Redesigning a minibinder against a 3-keto-disaccharide hydrolase domain

The starting design was an 89-residue minibinder that laid two of its strands alongside strands of its target, a 3-keto-disaccharide hydrolase domain-containing protein from Chloroflexota. Every structure and binding outcome described here was computed, not measured.

Target sequence: MQNDISINVEATKAGGPDDNEFGVICRYQDSDNFYYLFITSDGHAGIFMFKNNEGTLLTGDALISSDAIKQGAATNSIRADCAGSTLTLYANNQQIASVTDSSFSSGDVGLIAAANETPGVDILFDNFIVFKAGY

Starting design: MRPARERNLILMAIFPYPPDGEVLRLKLKLSNRNADGEPAVTFEVDEDALDALDDDAPIVLVGVVFDGDERSEATRVLTGEEFRRLRRR

Folding the sequences together gives this model.
């Protein structure tokens, strides 16, 4: 139960392509070892793990498509629960994905934004709130 | 196994795991351009959130750029005090 957290943020794409990734980080140990839980501006989501600088998409072979995600220059509410071995992603108060992984049990928290093939990142995060899970 | 999409640019801001139920409330912009169009990580921080950060709290800013097969990483570690000074970039 220790290091169980819930992370909440409102994220707005202010610029850049819709083929992006942005969200939150939990259990950050170093730049080679952490989880990140994210959505895209083209309506997809995923939970990703870097472990020893090797990436694994924990939510499956492809990103999850969800109508709960607002596309383009919209504002999305992102929540991530990192509790025990369970990682759960919500967008706009709807659960998008829940996976289990036991690689990391502790670490820092953060924000992440990435550009894929088309360069450009411009994401505004507001109301980034982190608290211990158990609510 | 299907690999994730190849990323050309990754920006991260890492904050300490919150001690004893402390709540951080931040406004933060991650962008590869500042107001003048230069590459930068841009921050905007609410004054109330500034009071919640310890002066010596380690804040880690990471930028990763891929140019073909070459990966370039820049990492800057700031104290909480130094991070508060960046609110107007």
């Amino acid at each position: 139960m220790q290091n169980d957290i819930s992370i909440n943020v409102e994220a707005t794409k202010a610029g850049g392509p819709d083929d992006n990734e942005f969200g939150v980080i939990c259990r950050y140990q170093d730049s080679d070892n952490f989880y990140y839980l994210f959505i895209t501006s083209d309506g997809h989501a995923g939970i990703f793990m870097f472990k020893n600088n090797e990436g694994t998409l924990l939510t499956g072979d492809a990103l999850i498509s969800s109508d709960a995600i607002k596309q383009g220059a919209a504002t999305n509410s992102i929540r991530a629960d990192c509790a025990g071995s369970t990682l759960t992603l919500y967008a706009n108060n709807q659960q998008i994905a829940s996976v289990t992984d036991s690689s990391f049990s502790s670490g820092d928290v953060g924000l992440i934004a990435a550009a894929n093939e088309t360069p450009g990142v411009d994401i505004l995060f507001d109301n980034f709130i982190v608290f211990k899970a158990g609510y | 196994m299907r690999p994730a999409r190849e990323r050309n640019l990754i920006l991260m801001a890492i904050f300490p795991y919150p001690p004893d139920g402390e709540v951080l409330r931040l406004k933060l912009k991650l962008s590869n351009r500042n107001a003048d169009g230069e590459p930068a990580v841009t921050f905007e921080v609410d004054e109330d959130a500034l009071d919640a950060l310890d002066d010596d709290a380690p804040i880690v800013l990471v930028g990763v750029v891929f140019d073909g097969d070459e990966r370039s990483e820049a990492t800057r570690v700031l104290t909480g005090e130094e991070f508060r000074r960046l609110r107007r970039r």

The binder's first strand, around residues 8 to 15, made backbone hydrogen bonds along the target's V109 to A115. After a loop, its second strand ran back along the target's F128 to V121. Hydrophobic side chains from both strands rested against the target, while the binder's R7, K27 and K29 formed salt bridges with the target's E21, D126 and D122, respectively. Each step below changed the best design so far, called the parent.

Step 1 made the change Y17→P in the loop between the strands, and the result was expected to be a stronger binder. Tyrosine had touched the target's N3, I5 and K132 and made a backbone hydrogen bond to D108, whereas proline simply rested against D108. Proline restricts the backbone, so a stiffer loop may have outweighed the lost contacts. This design became the parent.

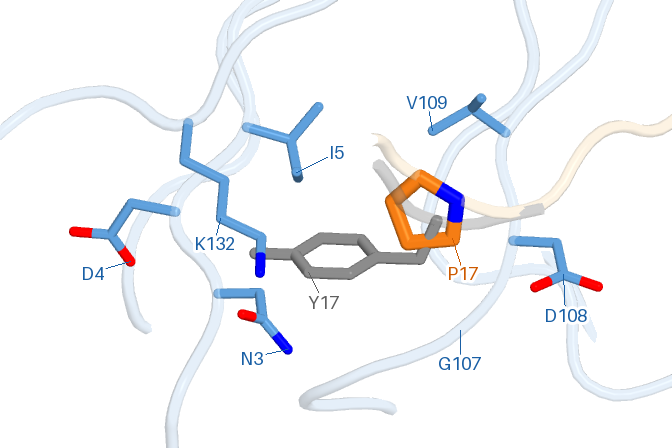
Y17→P near the target's N3, I5, D108 and K132, with the old side chain gray, the new one orange and target residues blue. Each close-up shows one of several predicted models, with close polar atoms joined by dashes; the discussion ignores those that don't recur across predictions.

Step 2 combined P17→L, L24→R and L30→M, giving what was expected to be a weaker binder. In the second strand, arginine at 24 lost its hold on the target's V130 and paired with the backbone of I129 instead, while methionine at 30 no longer reached the target's A113. The loop also lost its proline, so the blame could not be placed on one change. The parent stayed.

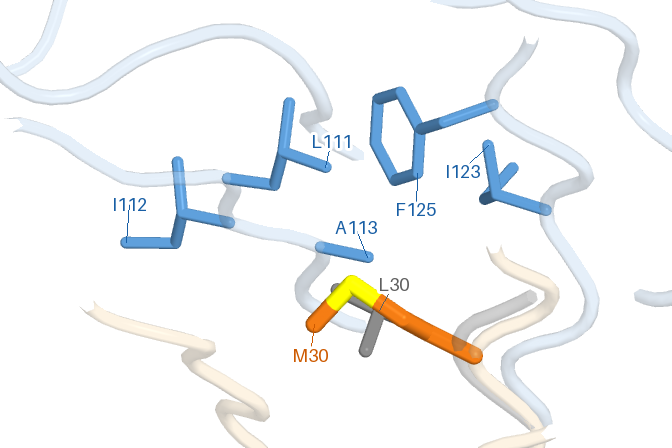
L30→M beside the target's L111, I112, A113 and F125.

Step 3 tried I14→L, R25→L and L30→F. This variant was expected to bind more weakly and was dropped. L30 had fitted among the target's L111, I112, A113 and F125, but phenylalanine touched only F125 and lost the backbone bond to I123, suggesting that the ring was too bulky. Position 14 also lost contact with the target's D108, and position 25 its hydrogen bond to the target's N127.

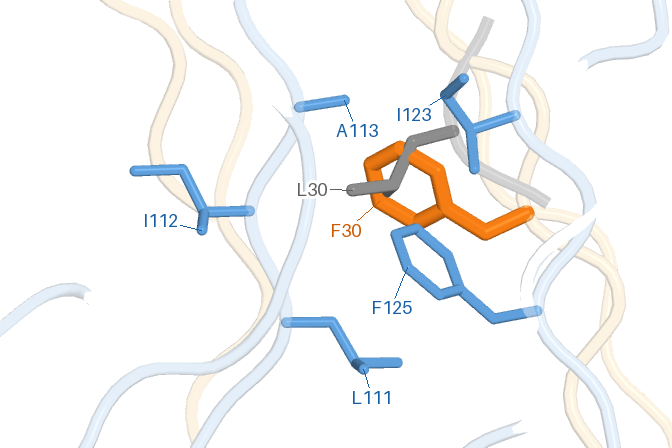
L30→F with the target's L111, I112, A113, I123 and F125.

Step 4 brought I14→M, V23→P and K29→L, and a weaker binder was expected. The new proline leaned on the target's F131, but methionine lost the target's D108, and leucine could not replace lysine's salt bridge to D122. The bridge from the binder's D20 to the target's K132 went too. Losing these charge pairs may have been the cost, and the parent was kept.

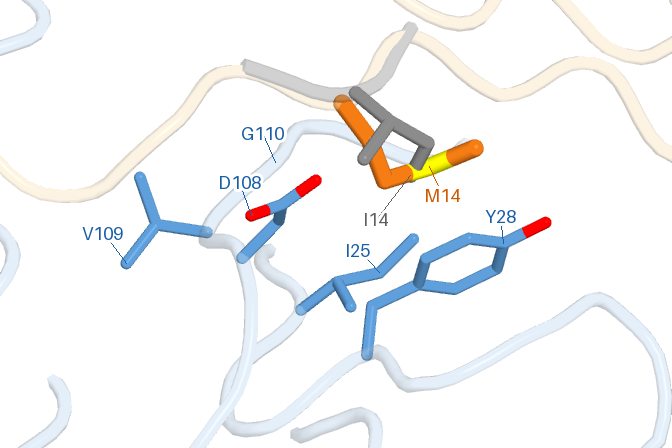
I14→M near the target's I25, Y28 and D108.

Step 5, M1→V, was expected to leave binding about the same and was not adopted. Either side chain only grazed the target around A62, so there was probably little to gain or lose at this end of the binder.

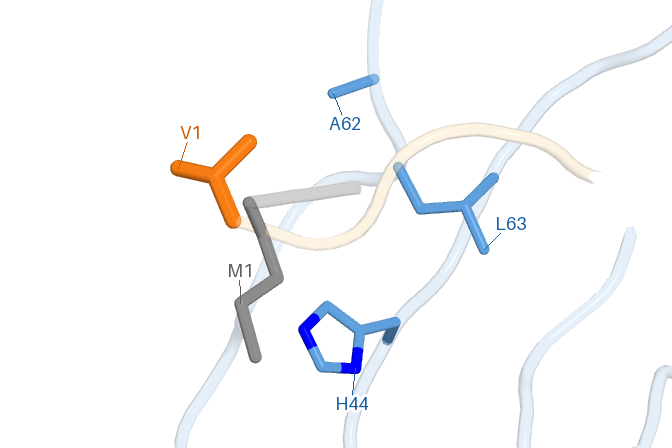
M1→V near the target's H44, A62 and L63.

Step 6 made the change K29→Y, and the design was expected to bind about as well as the parent, which stayed. Tyrosine replaced the salt bridge to the target's D122 with a hydrogen bond and lay across D122, I123 and L124. The broader contact may have roughly repaid the lost charge pair.

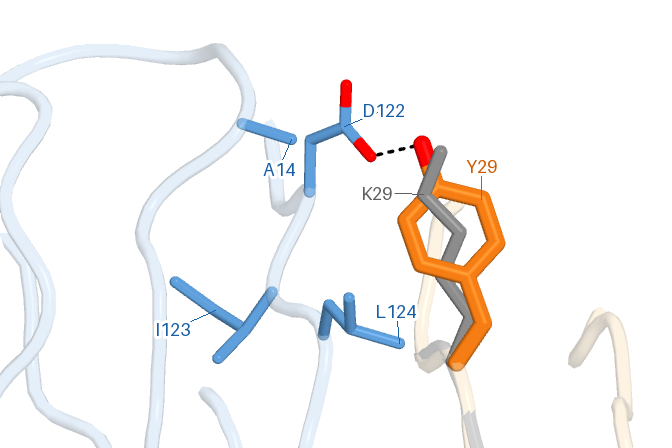
K29→Y beside the target's D122, I123 and L124.

Step 7 reversed a loop charge with E6→R, with no real difference in expected binding. Glutamate and arginine alike only brushed the target's N116, and neither had a charged partner on the target. The change was left behind.

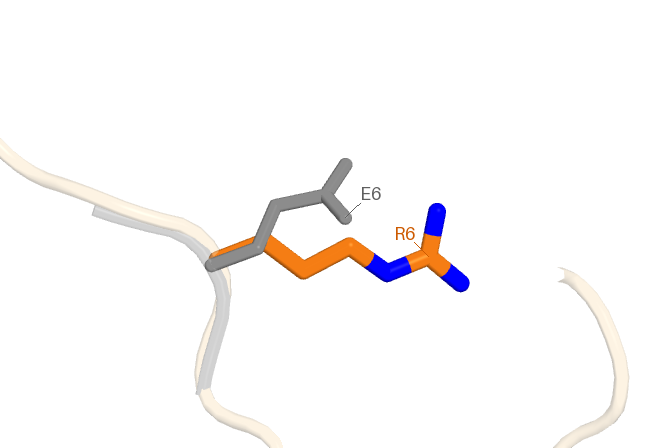
E6→R, with no target residue close enough to be drawn.

Step 8 tried L30→K, which was expected to make a weaker binder. Lysine gave up leucine's hydrophobic contacts and its backbone bond to the target's I123, keeping only a glancing touch on the target's L124. The binder's L11, K27 and L28 lost contacts too. Burying a charge among hydrophobic side chains is costly, which probably explains the disruption. The parent kept its leucine.

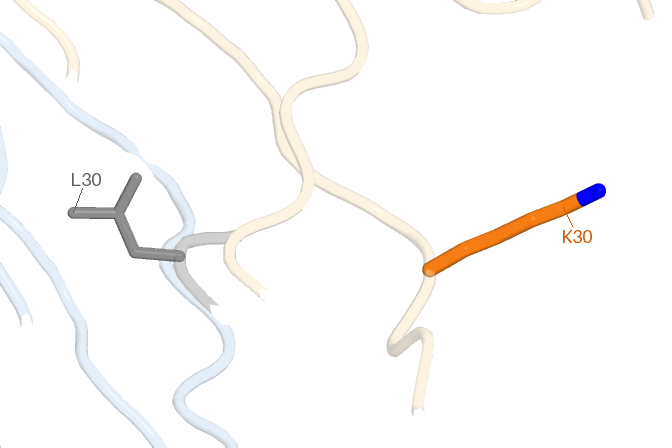
L30→K, with the old binder laid onto the new pose and no target residue close enough to be drawn.

Step 9 combined R5→V, F15→Y and L24→A. The result was expected to be a far weaker binder and was discarded. Valine lost the salt bridge from R5 to the target's D19, and alanine lost both side-chain and backbone contact with the target's V130. Tyrosine kept phenylalanine's contacts, so the visible damage lay elsewhere, although its added hydroxyl could also have carried a cost.

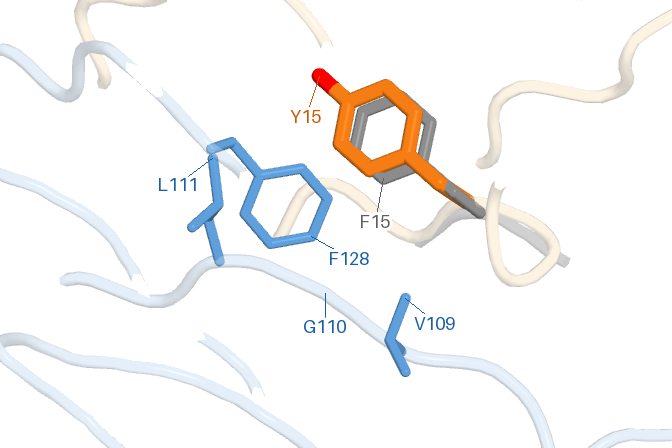
F15→Y among the target's V109, G110, L111 and F128.

In step 10, F15→W, E22→Y and V23→T produced a design expected to bind more weakly. Tryptophan spread over the target's V109, G110 and L111 as well as F128, and threonine reached I129. However, the binder's L11, I14 and D20 lost the target's V121, I25 and K132, respectively. The larger ring may have gained its contacts at the expense of the overall fit. The parent stood.

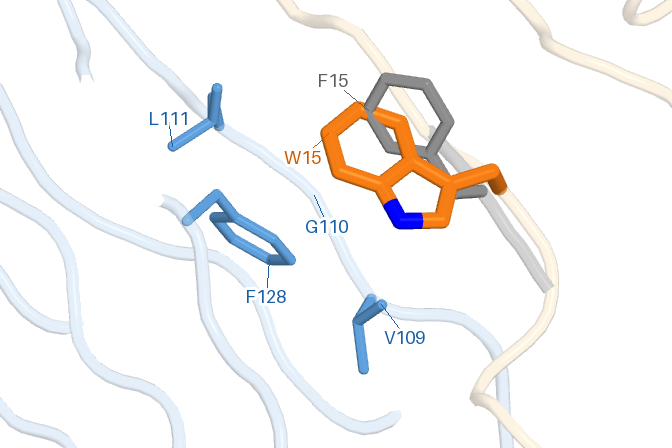
F15→W among the target's V109, G110, L111 and F128.

Step 11 introduced P16→G, R25→L and S31→I, and the expectation was a far weaker binder. Leucine still touched the target's I129 but lost arginine's hydrogen bond to N127. The binder's K29 lost its salt bridge, and its E73 came close to the like charge of the target's D32. Glycine may also have loosened the loop. None of the changes was kept.

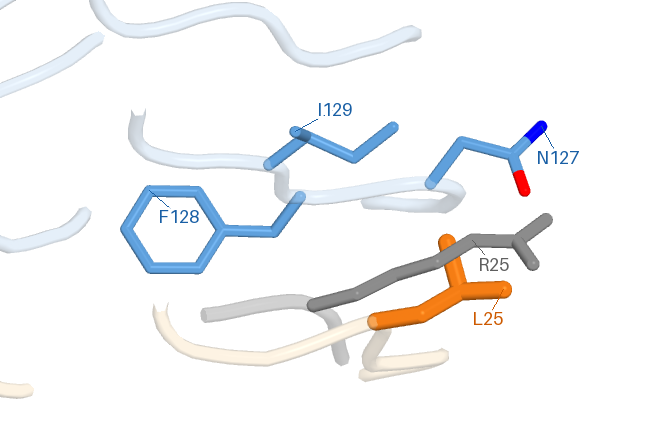
R25→L beside the target's N127, F128 and I129.

Step 12 joined N8→R, L26→V, K29→Y and L30→M in a design expected to be a stronger binder. Arginine extended position 8's contact from the target's N116 to E117, and tyrosine again covered the target's D122 to L124. Valine held on to the target's F128, while methionine kept L111, F125 and the backbone bond to I123. Since K29→Y alone had been neutral, the gain presumably needed at least one of its companions. All four changes passed into the new parent.

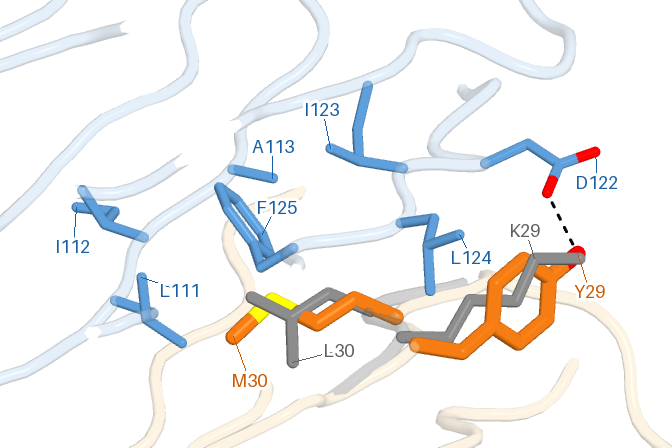
L30→M and K29→Y with the target's L111, D122, I123, L124 and F125.

Step 13 tried R5→Q, P17→D and P18→R. The variant was expected to be a weaker binder and was set aside. Glutamine kept position 5's contact with the target's N116. The prolines, though, had rested on the target's D108 and V130, and their replacements made little or no steady contact. This fitted the idea that the loop benefited from rigidity.

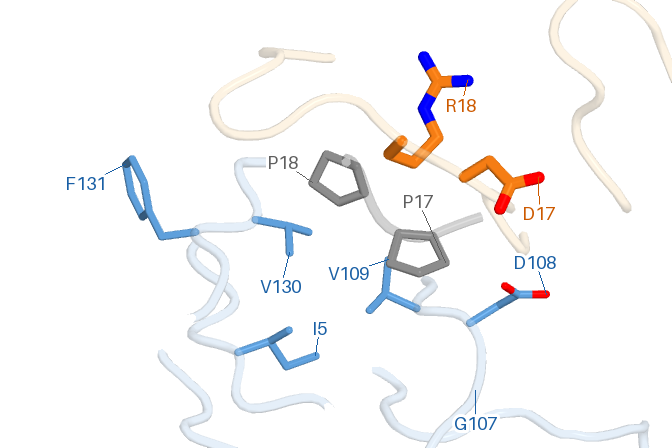
P18→R and P17→D near the target's I5, D108, V130 and F131.

With M1→V, L9→I and I10→E, step 14 was expected to yield a stronger binder. Isoleucine at 9 touched the target's E117 in place of V121, and glutamate at 10 kept the target's I112 while adding A114. Nearby, the binder's R7 settled against the target's E117, and its R8 gained contact with A115 and a hydrogen bond to N116. Residue 1 had no steady contact, making the strand changes the likelier cause. This design became the parent.

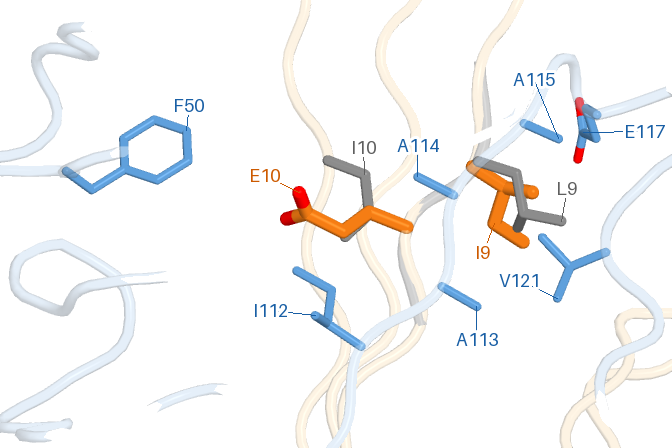
L9→I and I10→E with the target's I112, A114, A115, E117 and V121.

Step 15 made the changes I14→V, L24→E and N32→G, and a far weaker binder was expected. The shorter valine no longer reached the target's I25, glutamate came away from V130, and glycine had no side chain to bond with the backbone of the target's E117 and V121. The binder's R7 also lost its salt bridge, backbone bond and close fit with E117. The parent was retained.

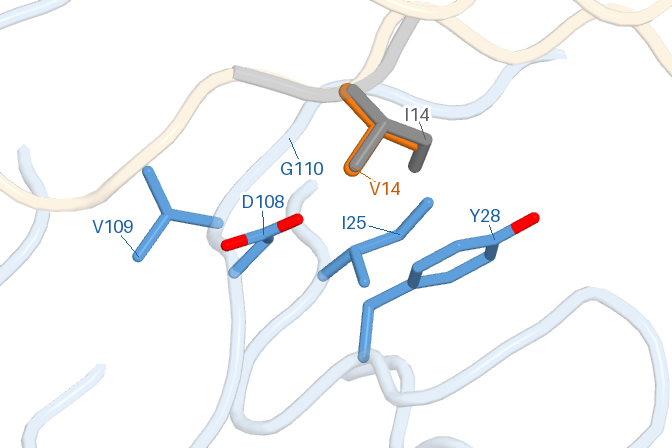
I14→V near the target's I25, Y28 and D108.

Step 16 combined L24→M, L28→A and R33→F into what was expected to be a weaker binder. Methionine preserved the contacts with the target's V130, but alanine was too short to reach the target's L111. Phenylalanine traded arginine's hydrogen bonds to the target's E117 and T118 for contact with P119 and G120, and the binder's R7 lost its salt bridge. Positions 28 and 33 seemed the likelier culprits, and nothing was carried forward.

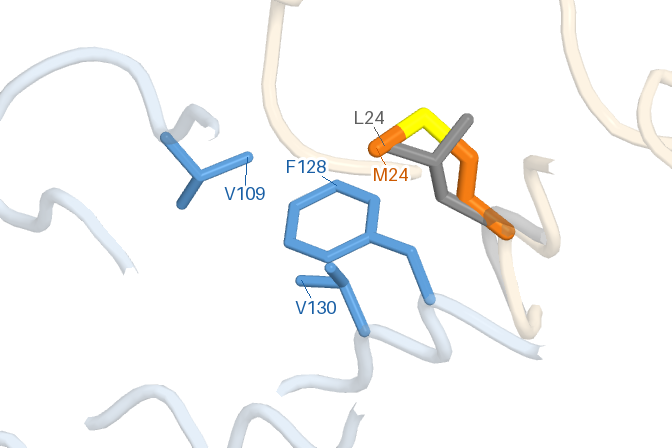
L24→M beside the target's V109, F128 and V130.

Step 17 brought P16→E, L24→E, L28→N and Y29→R. This design was expected to bind far more weakly and was dropped. Arginine restored a salt bridge to the target's D122, but glutamate at 24 kept only its backbone bond to the target's V130, and asparagine set a polar group against the target's L111. Both polar replacements probably suited those hydrophobic sites poorly. The binder's R7 again let go of E117.

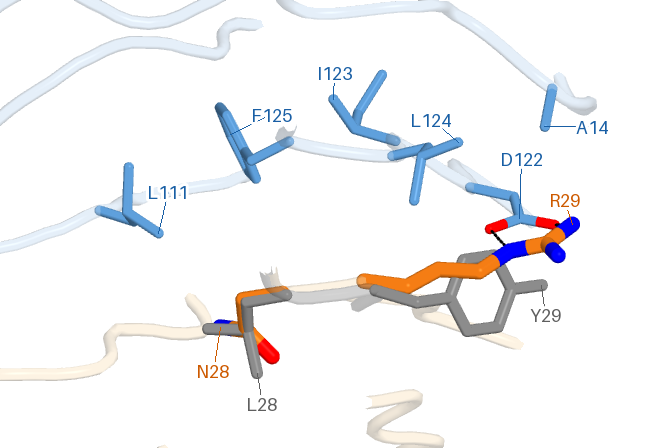
Y29→R and L28→N with the target's L111, D122, L124 and F125.

Step 18 made the single change E10→L, which was expected to give a far weaker binder. Leucine kept the target's I112 but lost A114. The binder's R7 left the target's E117 for E21, Y36 and A114, its partners in the starting design. Glutamate may therefore have worked indirectly, by favoring the arrangement in which R7 held E117. It stayed in the parent.

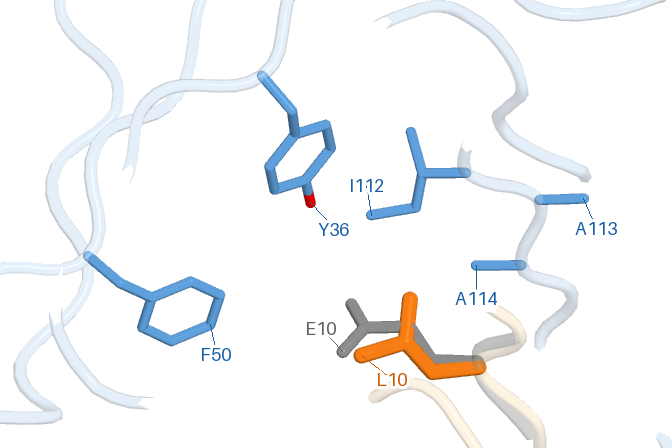
E10→L near the target's Y36, F50, I112 and A114.

Step 19 restored three starting residues with R8→N, I9→L and E10→I, and the result was expected to be a far weaker binder. Asparagine bonded to the target's backbone from A115 to E117, leucine touched the target's G120 and V121, and the binder's R2 gained salt bridges to the target's D19 and D42. Yet position 10 lost A114 and R7 lost E117, as in step 18, and the new contacts apparently did not compensate. The parent was kept.

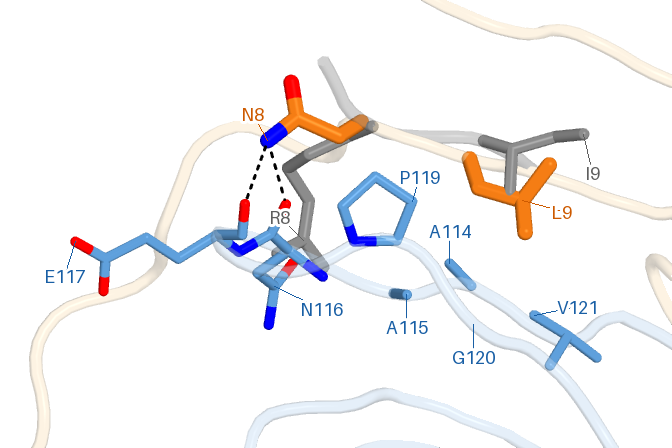
R8→N and I9→L with the target's A115, N116, E117, G120 and V121.

The best design overall came from step 14. It carried M1→V, N8→R, L9→I, I10→E, Y17→P, L26→V, K29→Y and L30→M. Its interface was predicted with confidence, and it was expected to be a far stronger binder than the start.

Final design: VRPARERRIELMAIFPPPPDGEVLRVKLYMSNRNADGEPAVTFEVDEDALDALDDDAPIVLVGVVFDGDERSEATRVLTGEEFRRLRRR

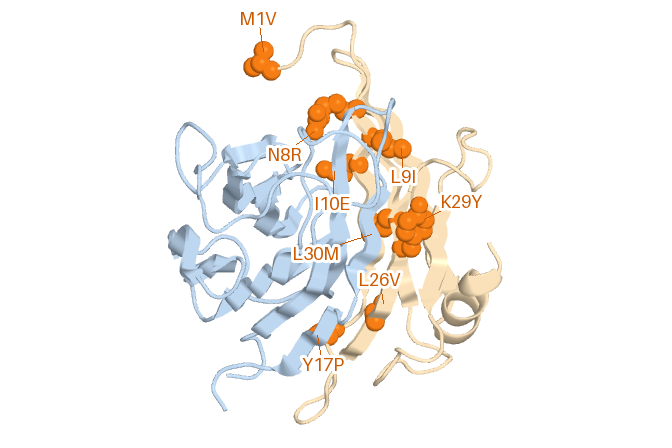
The final complex, with the target pale blue, the binder pale orange and side chains that differ from the start shown as orange spheres.

Against this target, the predictions favored two binder strands with intact backbone pairing, one along the target's V109 to A115 and the other along its V121 to V130. Hydrophobic side chains carried much of the interface: the binder's L11, M12, I14 and F15 in the first strand, and L24, V26, L28 and M30 in the second. Position 30 accommodated leucine or methionine, while position 29 accepted lysine or tyrosine beside the target's D122. Single changes supported proline at 17 and, most strongly, glutamate over leucine at 10, where glutamate went with the binder's R7 gripping the target's E117.

The predictions most clearly disfavored leucine at 10 and lysine at 30. With less certainty, because the changes came in groups, they argued against larger rings at 15 or an aromatic ring at 30, small or polar residues at 24 and 28, replacing I14 or the prolines at 16 to 18, and removing the hydrogen-bonding side chains at 25, 32 and 33. Extra contacts in one place seldom improved predicted binding when the strands or their flanking loops lost their fit elsewhere.